The target was a DUF2249 domain-containing protein from Terasakiella.

Target sequence: MTIKANNNYPCDGKIPEGWDLPELKDRVEIKDNCVFADLTGLSAPTPMVGTLKILEQLSTEQHFEGLYPHSPIQLFPHLNENGWSWEVLEKTPKGVTLKIFKESKTA

Starting nanobody, numbered sequentially along its chain: DVQLQASGGGSVQAGGSLRLSCVASQNLSDDWILGWYRQVPGSQRERVALIQEGYIGYAGSVEGRFTISRDNAKNSIYLQMNNLKPEDSAVYYCRAQEYKTYWGQGTQVTVSS

Computed backbone of the complex, before any changes:
């Protein structure tokens, strides 16, 4: 399975062409430099695998926002080891939204 | 708003230990992302350690030497730094985040050869 970022993709809410994310059909939205995915209602390991695939494809200016049904604690070691940072953006009864981004990159 | 007060920095010889403390102005529940960062002049702040909901992560350069911990009764976050090296010299900042990010004012750590 191969995932590629295409820097010419529009940031208007479509899955970028070449991202092999069939398990996330109709769940991914891109606006400006934000890639958002609704990961609620999915069985393990799809939220984690989908998150990691998206993170591999982000451009240097993009960040990811994931809506998870619960805090995705099993994801944190992978984020930490690969230099990703994360922040809580929102917590509701539906789930928790995390922003995932690189701190080591120059803004 | 949350205010964070960092302390415990100082000068120490290589191989020594220091313990940093950071006191928050309010209770920080387990779902807050709490951490320690450090910055050398001219560089970006780098994450040293973080804790959230039982997960604890470290930068590779400090793993095995530094320990982050929290004491919820005291609204405090700690960083125990053992076997310090000159490259650990930096201003250390505590950070707390739920929806908004809050930073402590920093505390200087200087490790001499």
């Amino acid at each position: 399975m191969t995932i590629k970022a295409n820097n010419n993709y529009p940031c208007d809410g479509k899955i970028p062409e070449g991202w092999d994310l069939p398990e996330l059909k109709d769940r991914v939205e891109i606006k400006d430099n934000c890639v958002f995915a609704d990961l609620t209602g999915l069985s393990a390991p799809t939220p984690m695998v989908g998150t990691l695939k998206i993170l591999e494809q982000l451009s240097t200016e993009q960040h990811f926002e994931g809506l998870y049904p619960h805090s995705p604690i099993q994801l944190f070691p992978h984020l930490n080891e690969n230099g990703w940072s994360w922040e809580v953006l929102e917590k509701t009864p539906k789930g928790v939204t995390l922003k995932i981004f690189k701190e080591s990159k120059t803004a | 708003d949350v205010q964070l007060q960092a302390s415990g920095g100082g000068s120490v010889q290589a191989g020594g230990s220091l313990r940093l403390s950071c006191v928050a102005s309010q209770n920080l529940s387990d779902d807050w992302i709490l951490g320690w960062y450090r910055q050398v002049p001219g560089s970006q702040r780098e994450r040293v350690a973080l804790i959230q909901e039982g997960y604890i992560g470290y930068a590779g350069s400090v793993e095995g030497r530094f320990t982050i911990s929290r004491d919820n009764a005291k609204n405090s976050i700690y960083l125990q730094m053992n076997n310090l090296k000159p490259e650990d010299s930096a201003v250390y900042y505590c950070r707390a985040q739920e929806y908004k990010t809050y930073w402590g004012q920093g505390t200087q750590v200087t490790v001499s050869s």

Every structure and binding effect described here was predicted by computation, not measured.

The first design, Gln97Trp + Tyr99Lys, was predicted to lower affinity. In the starting binder's CDR3, Gln97 lay against target Glu87 and hydrogen-bonded to the backbone of target Val88, while Tyr99 covered the target strand from Val88 to Lys91. The variant gave no reliable pose. Losing the amide's hydrogen bond or the ring's packing could have been responsible, but the two were not separated.

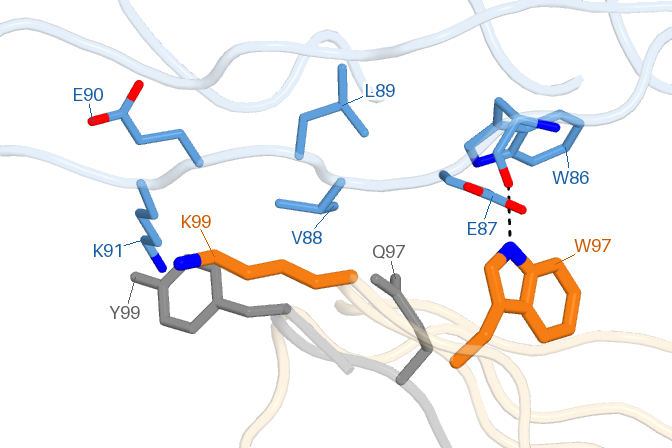
Gln97Trp + Tyr99Lys beside target Trp86 to Lys91, with old side chains in gray, new ones in orange and target residues in blue. Here and below, any dashes link polar atoms that lie close in one sampled model; only those that persist from model to model count as bonds in the text.

For Glu53Leu, the computed call was weaker binding than the starting design. Glu53, in the binder's CDR2, had hydrogen-bonded to target Ser71 and touched target Ile73. Leucine's side chain could not make that bond, which may have mattered in this background, though the model was too uncertain to show its contacts.

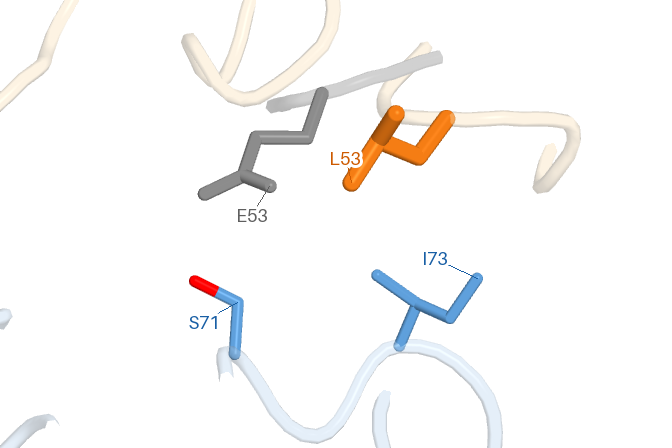
Glu53Leu with target Ser71 and Ile73.

Following Tyr99Phe, the modelled complex showed impaired binding, and the starting design remained the current lead. The replacement kept the ring that had lain along target Val88 to Lys91 and removed only its hydroxyl, yet no dependable pose emerged. That hydroxyl had shown no hydrogen bond to the target, so the contacts did not explain the loss.

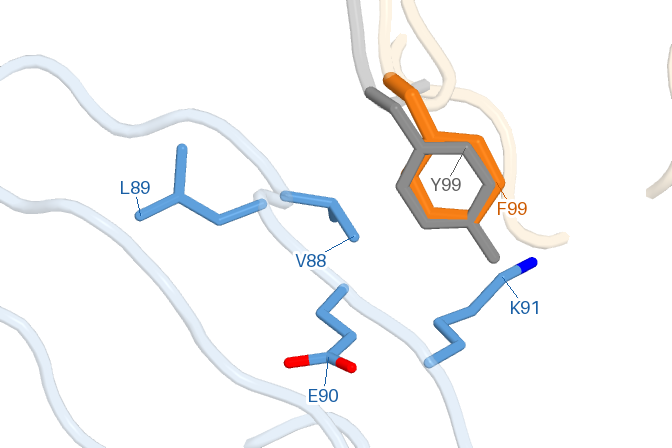
Tyr99Phe along target Val88, Leu89, Glu90 and Lys91.

Relative to the current lead, Tyr99Val was predicted to bind better. Valine touched only Leu89 of the target strand that tyrosine had covered. Elsewhere, binder Glu98 gained a salt bridge to target Lys91, and binder Glu53 lost its hydrogen bond to target Ser71. A compact, β-branched side chain may have suited the strand while leaving room for the neighboring charges to pair. This design became the current lead.

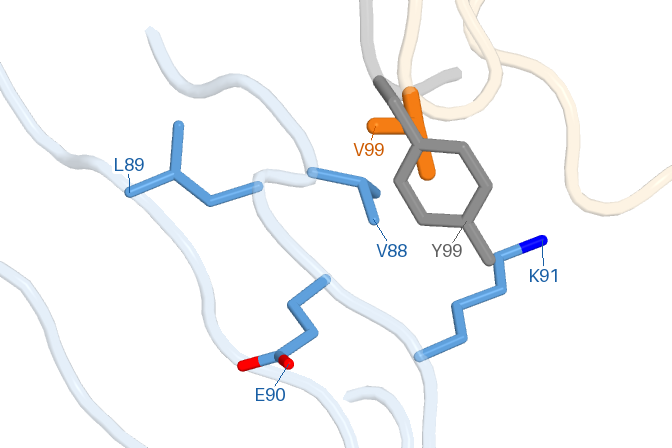
Tyr99Val along target Val88, Leu89, Glu90 and Lys91.

With Leu50Trp + Tyr55Asn, affinity was expected to decrease sharply. Both binder CDR2 residues had rested on target Trp86, and Tyr55 also met Phe76 and Pro77 of the target helix. The variant could not be placed with confidence. Added bulk at position 50 may have crowded this hydrophobic patch, or the small polar residue at 55 may have left it uncovered.

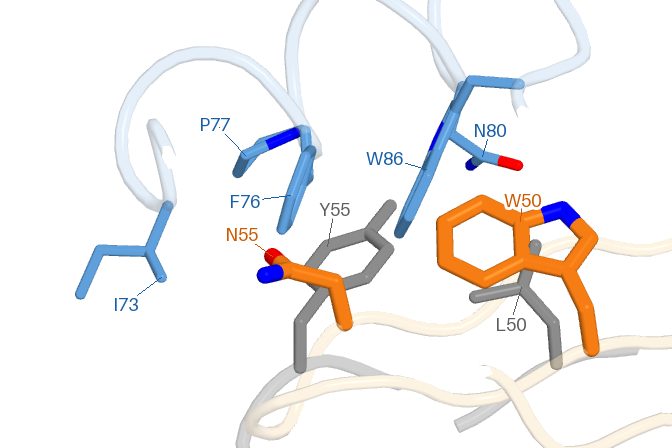
Leu50Trp + Tyr55Asn near target Phe76, Pro77 and Trp86.

Gln97Leu was predicted to be strongly affinity-lowering. Leucine was close to glutamine in size and might still have leaned on target Glu87, but it had no amide to offer the backbone of target Val88. No trustworthy pose resulted, suggesting that this position needed a polar partner for the target's strand.

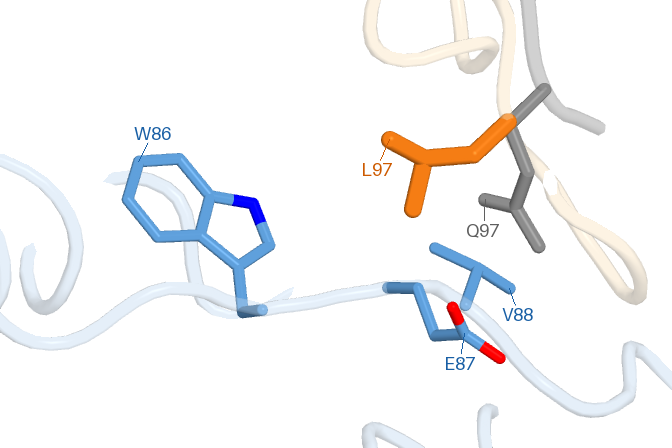
Gln97Leu with target Trp86, Glu87 and Val88.

For Asp31Trp + Tyr55Leu, the computed call was much weaker binding than the current lead, with no settled binding mode. The first replacement removed the CDR1 carboxylate that had paired with target Lys91. The second took the aromatic ring away from target Phe76, Pro77 and Trp86. Either loss was a plausible cause, and this design alone could not distinguish them.

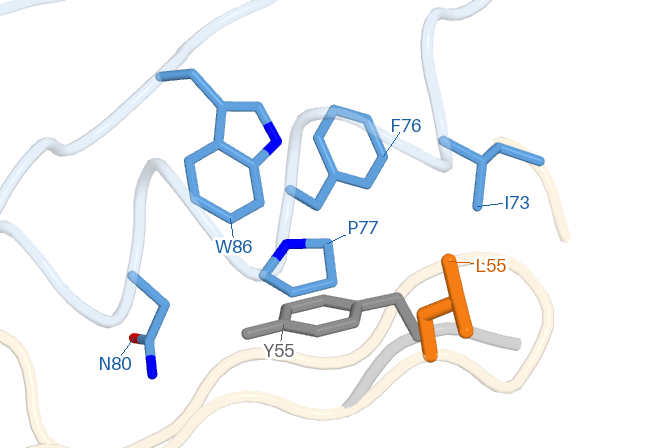
Tyr55Leu near target Phe76, Pro77 and Trp86, with the variant superimposed on the earlier design's pose.

Following Tyr55Trp, the complex showed severely impaired binding in the prediction. The binder kept an aromatic residue at this position, but its placement on the target became uncertain. Aromatic character alone was apparently insufficient: the larger indole, which also lacked tyrosine's hydroxyl, may have fitted poorly among target Phe76, Pro77 and Trp86.

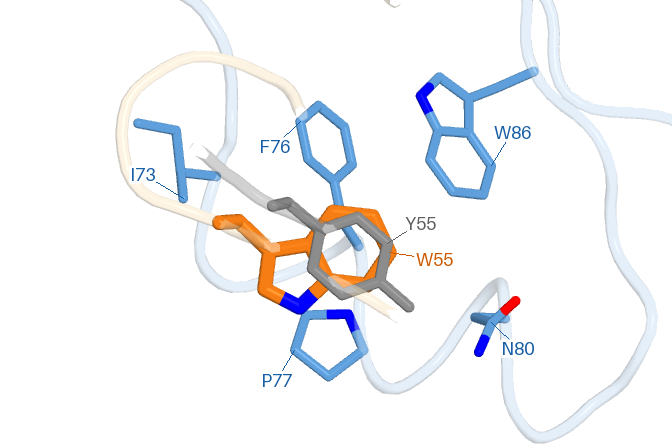
Tyr55Trp with target Ile73, Phe76, Pro77, Asn80 and Trp86.

Relative to the current lead, Ile33Leu + Gln97Asn was predicted to bind about the same. In the binder's CDR1, Ile33 had touched target Trp86 and Glu87, whereas leucine reached only Trp86. Binder Asn97, though shorter than glutamine, kept both the packing against target Glu87 and the hydrogen bond to the target's Val88 backbone, consistent with the amide being the useful feature. Binder Arg47, in the framework, gained a hydrogen bond to target Ser85. Neither replacement was carried forward.

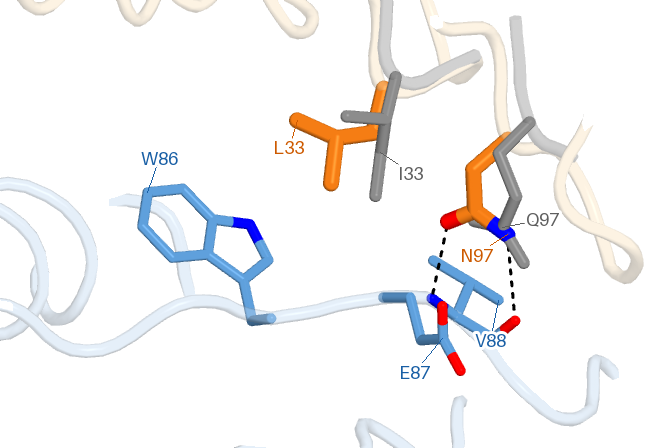
Ile33Leu + Gln97Asn with target Trp86, Glu87 and Val88.

With Tyr55Leu alone, affinity was expected to fall steeply, and no convincing pose was found. This replacement was therefore damaging even without Asp31Trp, whose own effect remained unknown. Leucine was hydrophobic, but it probably could not reproduce the broad, flat surface that tyrosine presented to target Phe76, Pro77 and Trp86.

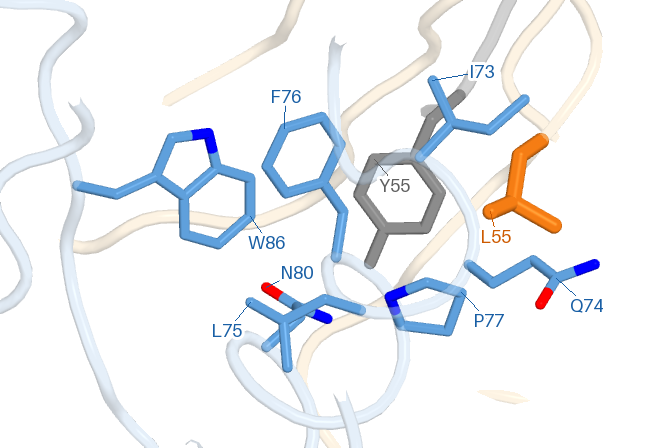
Tyr55Leu beside target Ile73 to Pro77, Asn80 and Trp86.

Ile33Leu on its own was predicted to lower affinity greatly and left the pose unresolved. Moving the side chain's branch point may have spoiled its fit against target Trp86 and Glu87. The same replacement had been tolerated alongside Gln97Asn, suggesting that binder positions 33 and 97, which both touched target Glu87 in the current lead, depended on each other. The contacts did not establish how.

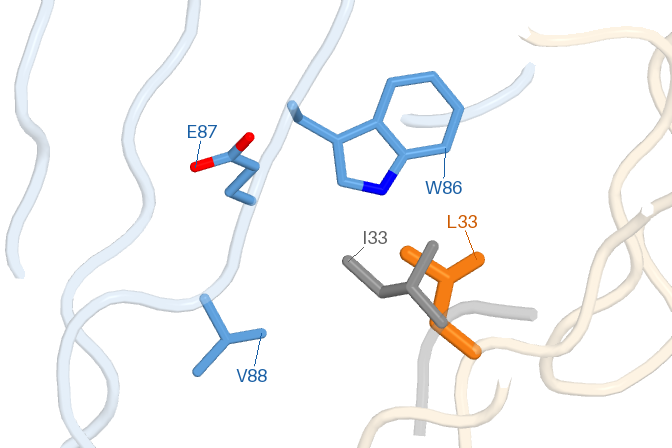
Ile33Leu with target Trp86, Glu87 and Val88.

For Tyr55Val + Val99Arg, the computed call was greatly weakened binding. The binder lost its ring over target Phe76, Pro77 and Trp86, and its small hydrophobic contact with target Leu89 gave way to a long, positively charged side chain. Repulsion from target Lys91 was conceivable, but there was no reliable structure to check, and the change at binder position 55 might have sufficed.

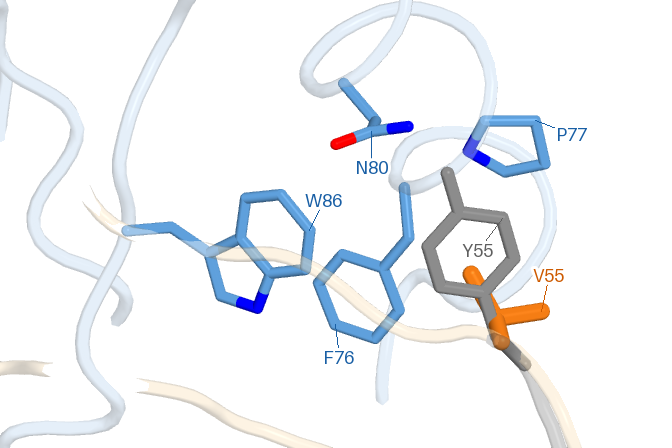
Tyr55Val with target Phe76, Pro77, Asn80 and Trp86.

Following Gly57Ser, modelled binding was badly impaired, with no well-defined complex. Gly57, in the binder's CDR2, had only grazed target Asn80, so its contacts offered little explanation. There may have been no room for a side chain, or the binder may have needed a backbone conformation that glycine adopts more easily.

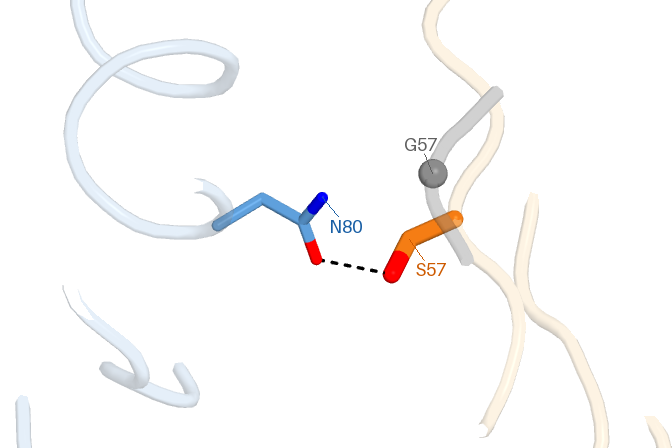
Gly57Ser next to target Asn80.

Relative to the current lead, Glu98Asp was predicted to bind far better. The shorter CDR3 side chain kept the salt bridge to target Lys91 and now also nestled against that lysine. Next door, binder Val99 gained a backbone-to-backbone hydrogen bond with target Val88. Removing a methylene while keeping the charge seems to have drawn the loop closer to the target strand. This design, carrying Glu98Asp + Tyr99Val, became the current lead.

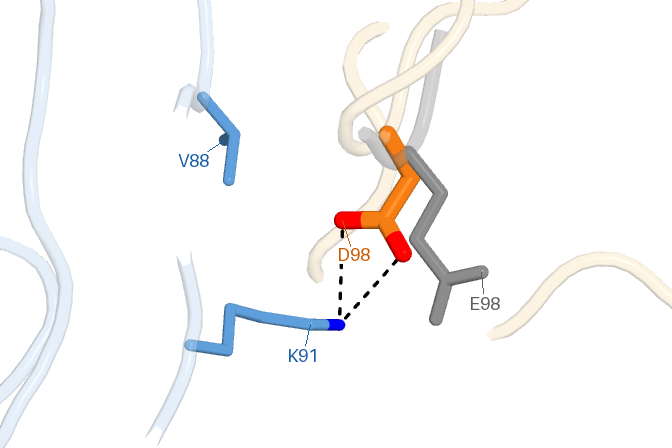
Glu98Asp with target Val88 and Lys91.

With Tyr55Gly + Arg95Lys, affinity was expected to drop sharply, and the binder found no clear position on the target. Glycine removed the whole side chain that had met target Phe76, Pro77 and Trp86. In CDR3, lysine kept the charge of Arg95 but lacked the guanidinium group that had formed a salt bridge with target Glu87. Given the sensitivity of binder position 55, the lysine could not be judged separately.

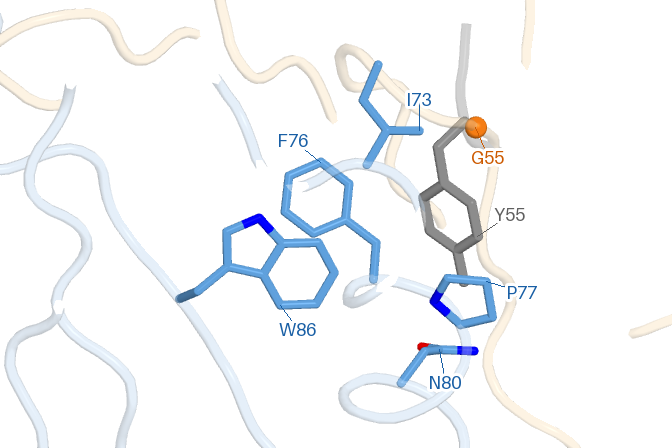
Tyr55Gly near target Phe76, Pro77 and Trp86, with the variant overlaid on the earlier design's pose.

Gln97Trp was predicted to be strongly affinity-lowering and yielded no credible pose. A bulky indole probably could not sit against target Glu87 and reach the backbone of target Val88 as glutamine had. Together with the leucine and asparagine designs, this pointed to a preference for an amide at binder position 97.

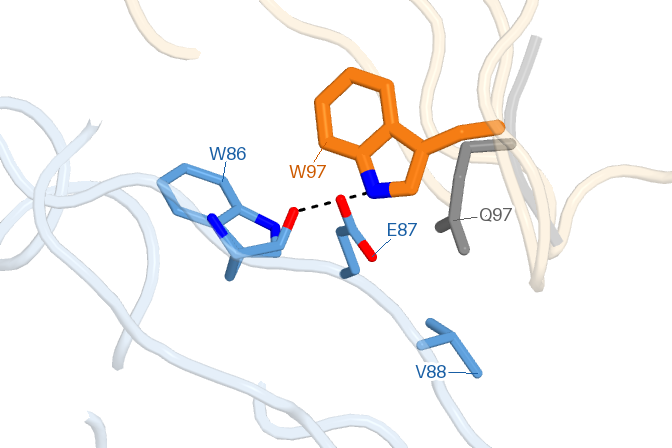
Gln97Trp with target Trp86, Glu87 and Val88.

For Glu53Leu + Lys100Arg, the computed call was improved binding, and both replacements were kept. In the preceding lead, binder Glu53 had touched target Ser71 and Ile73 and was again hydrogen-bonded to the serine. Leucine retained only the contact with target Ile73, a reasonable hydrophobic match. Neither lysine nor arginine at binder position 100 made a lasting contact with the target. Glu53Leu alone had been unfavorable in the starting design, so the difference could have come from Lys100Arg, the remodelled CDR3 or both. The contacts did not settle which.

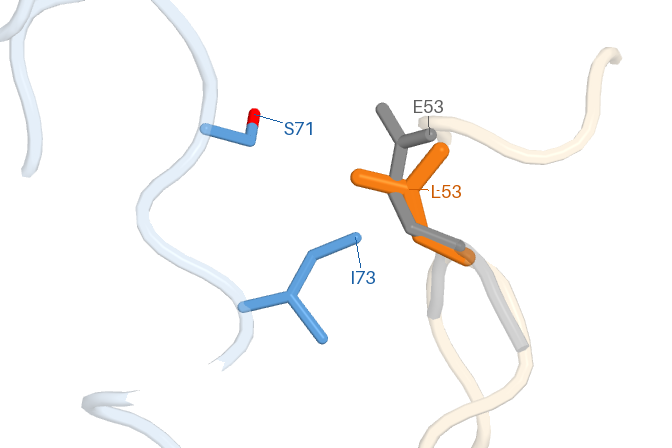
Glu53Leu with target Ser71 and Ile73.

The best design overall carried Glu53Leu + Glu98Asp + Tyr99Val + Lys100Arg. It was predicted to bind far better than the starting nanobody, with a confidently modelled interface.

Final sequence: DVQLQASGGGSVQAGGSLRLSCVASQNLSDDWILGWYRQVPGSQRERVALIQLGYIGYAGSVEGRFTISRDNAKNSIYLQMNNLKPEDSAVYYCRAQDVRTYWGQGTQVTVSS

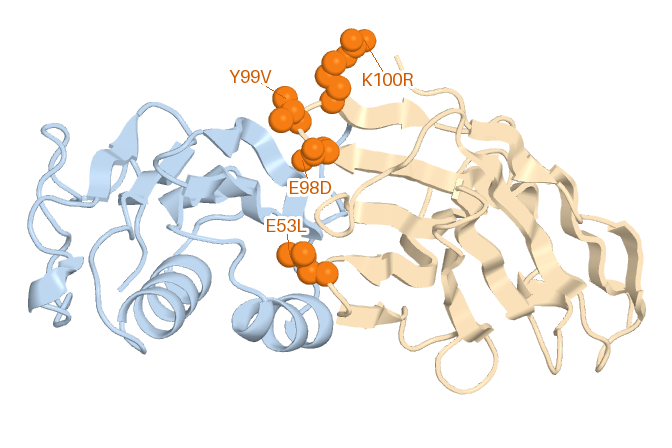
The whole final complex, with the target in pale blue, the binder in pale orange and side chains that differ from the start as orange spheres.

The predictions favored a binder that covered the target's hydrophobic patch and fitted closely along the adjoining strand. On the patch, they favored tyrosine at binder position 55 against target Phe76, Pro77 and Trp86. The binder's aliphatic Ile33 and Leu50 and hydrogen-bonding Gln52 also met that tryptophan. Along the strand, they favored an amide at binder position 97 for the target's Val88 backbone, a short acid at 98 for target Lys91, and a compact valine at 99 for target Leu89. Salt bridges from binder Asp31 to target Lys91 and from binder Arg95 to target Glu87 persisted, as did hydrogen bonds from binder Arg47 and the Tyr58 backbone to target Asn80, though none was tested alone. Leucine at binder position 53 was acceptable in the final background. The predictions argued against replacing the binder's Tyr55, adding a side chain at Gly57, putting leucine or tryptophan at 97, using an aromatic ring at 99, or making Ile33Leu by itself.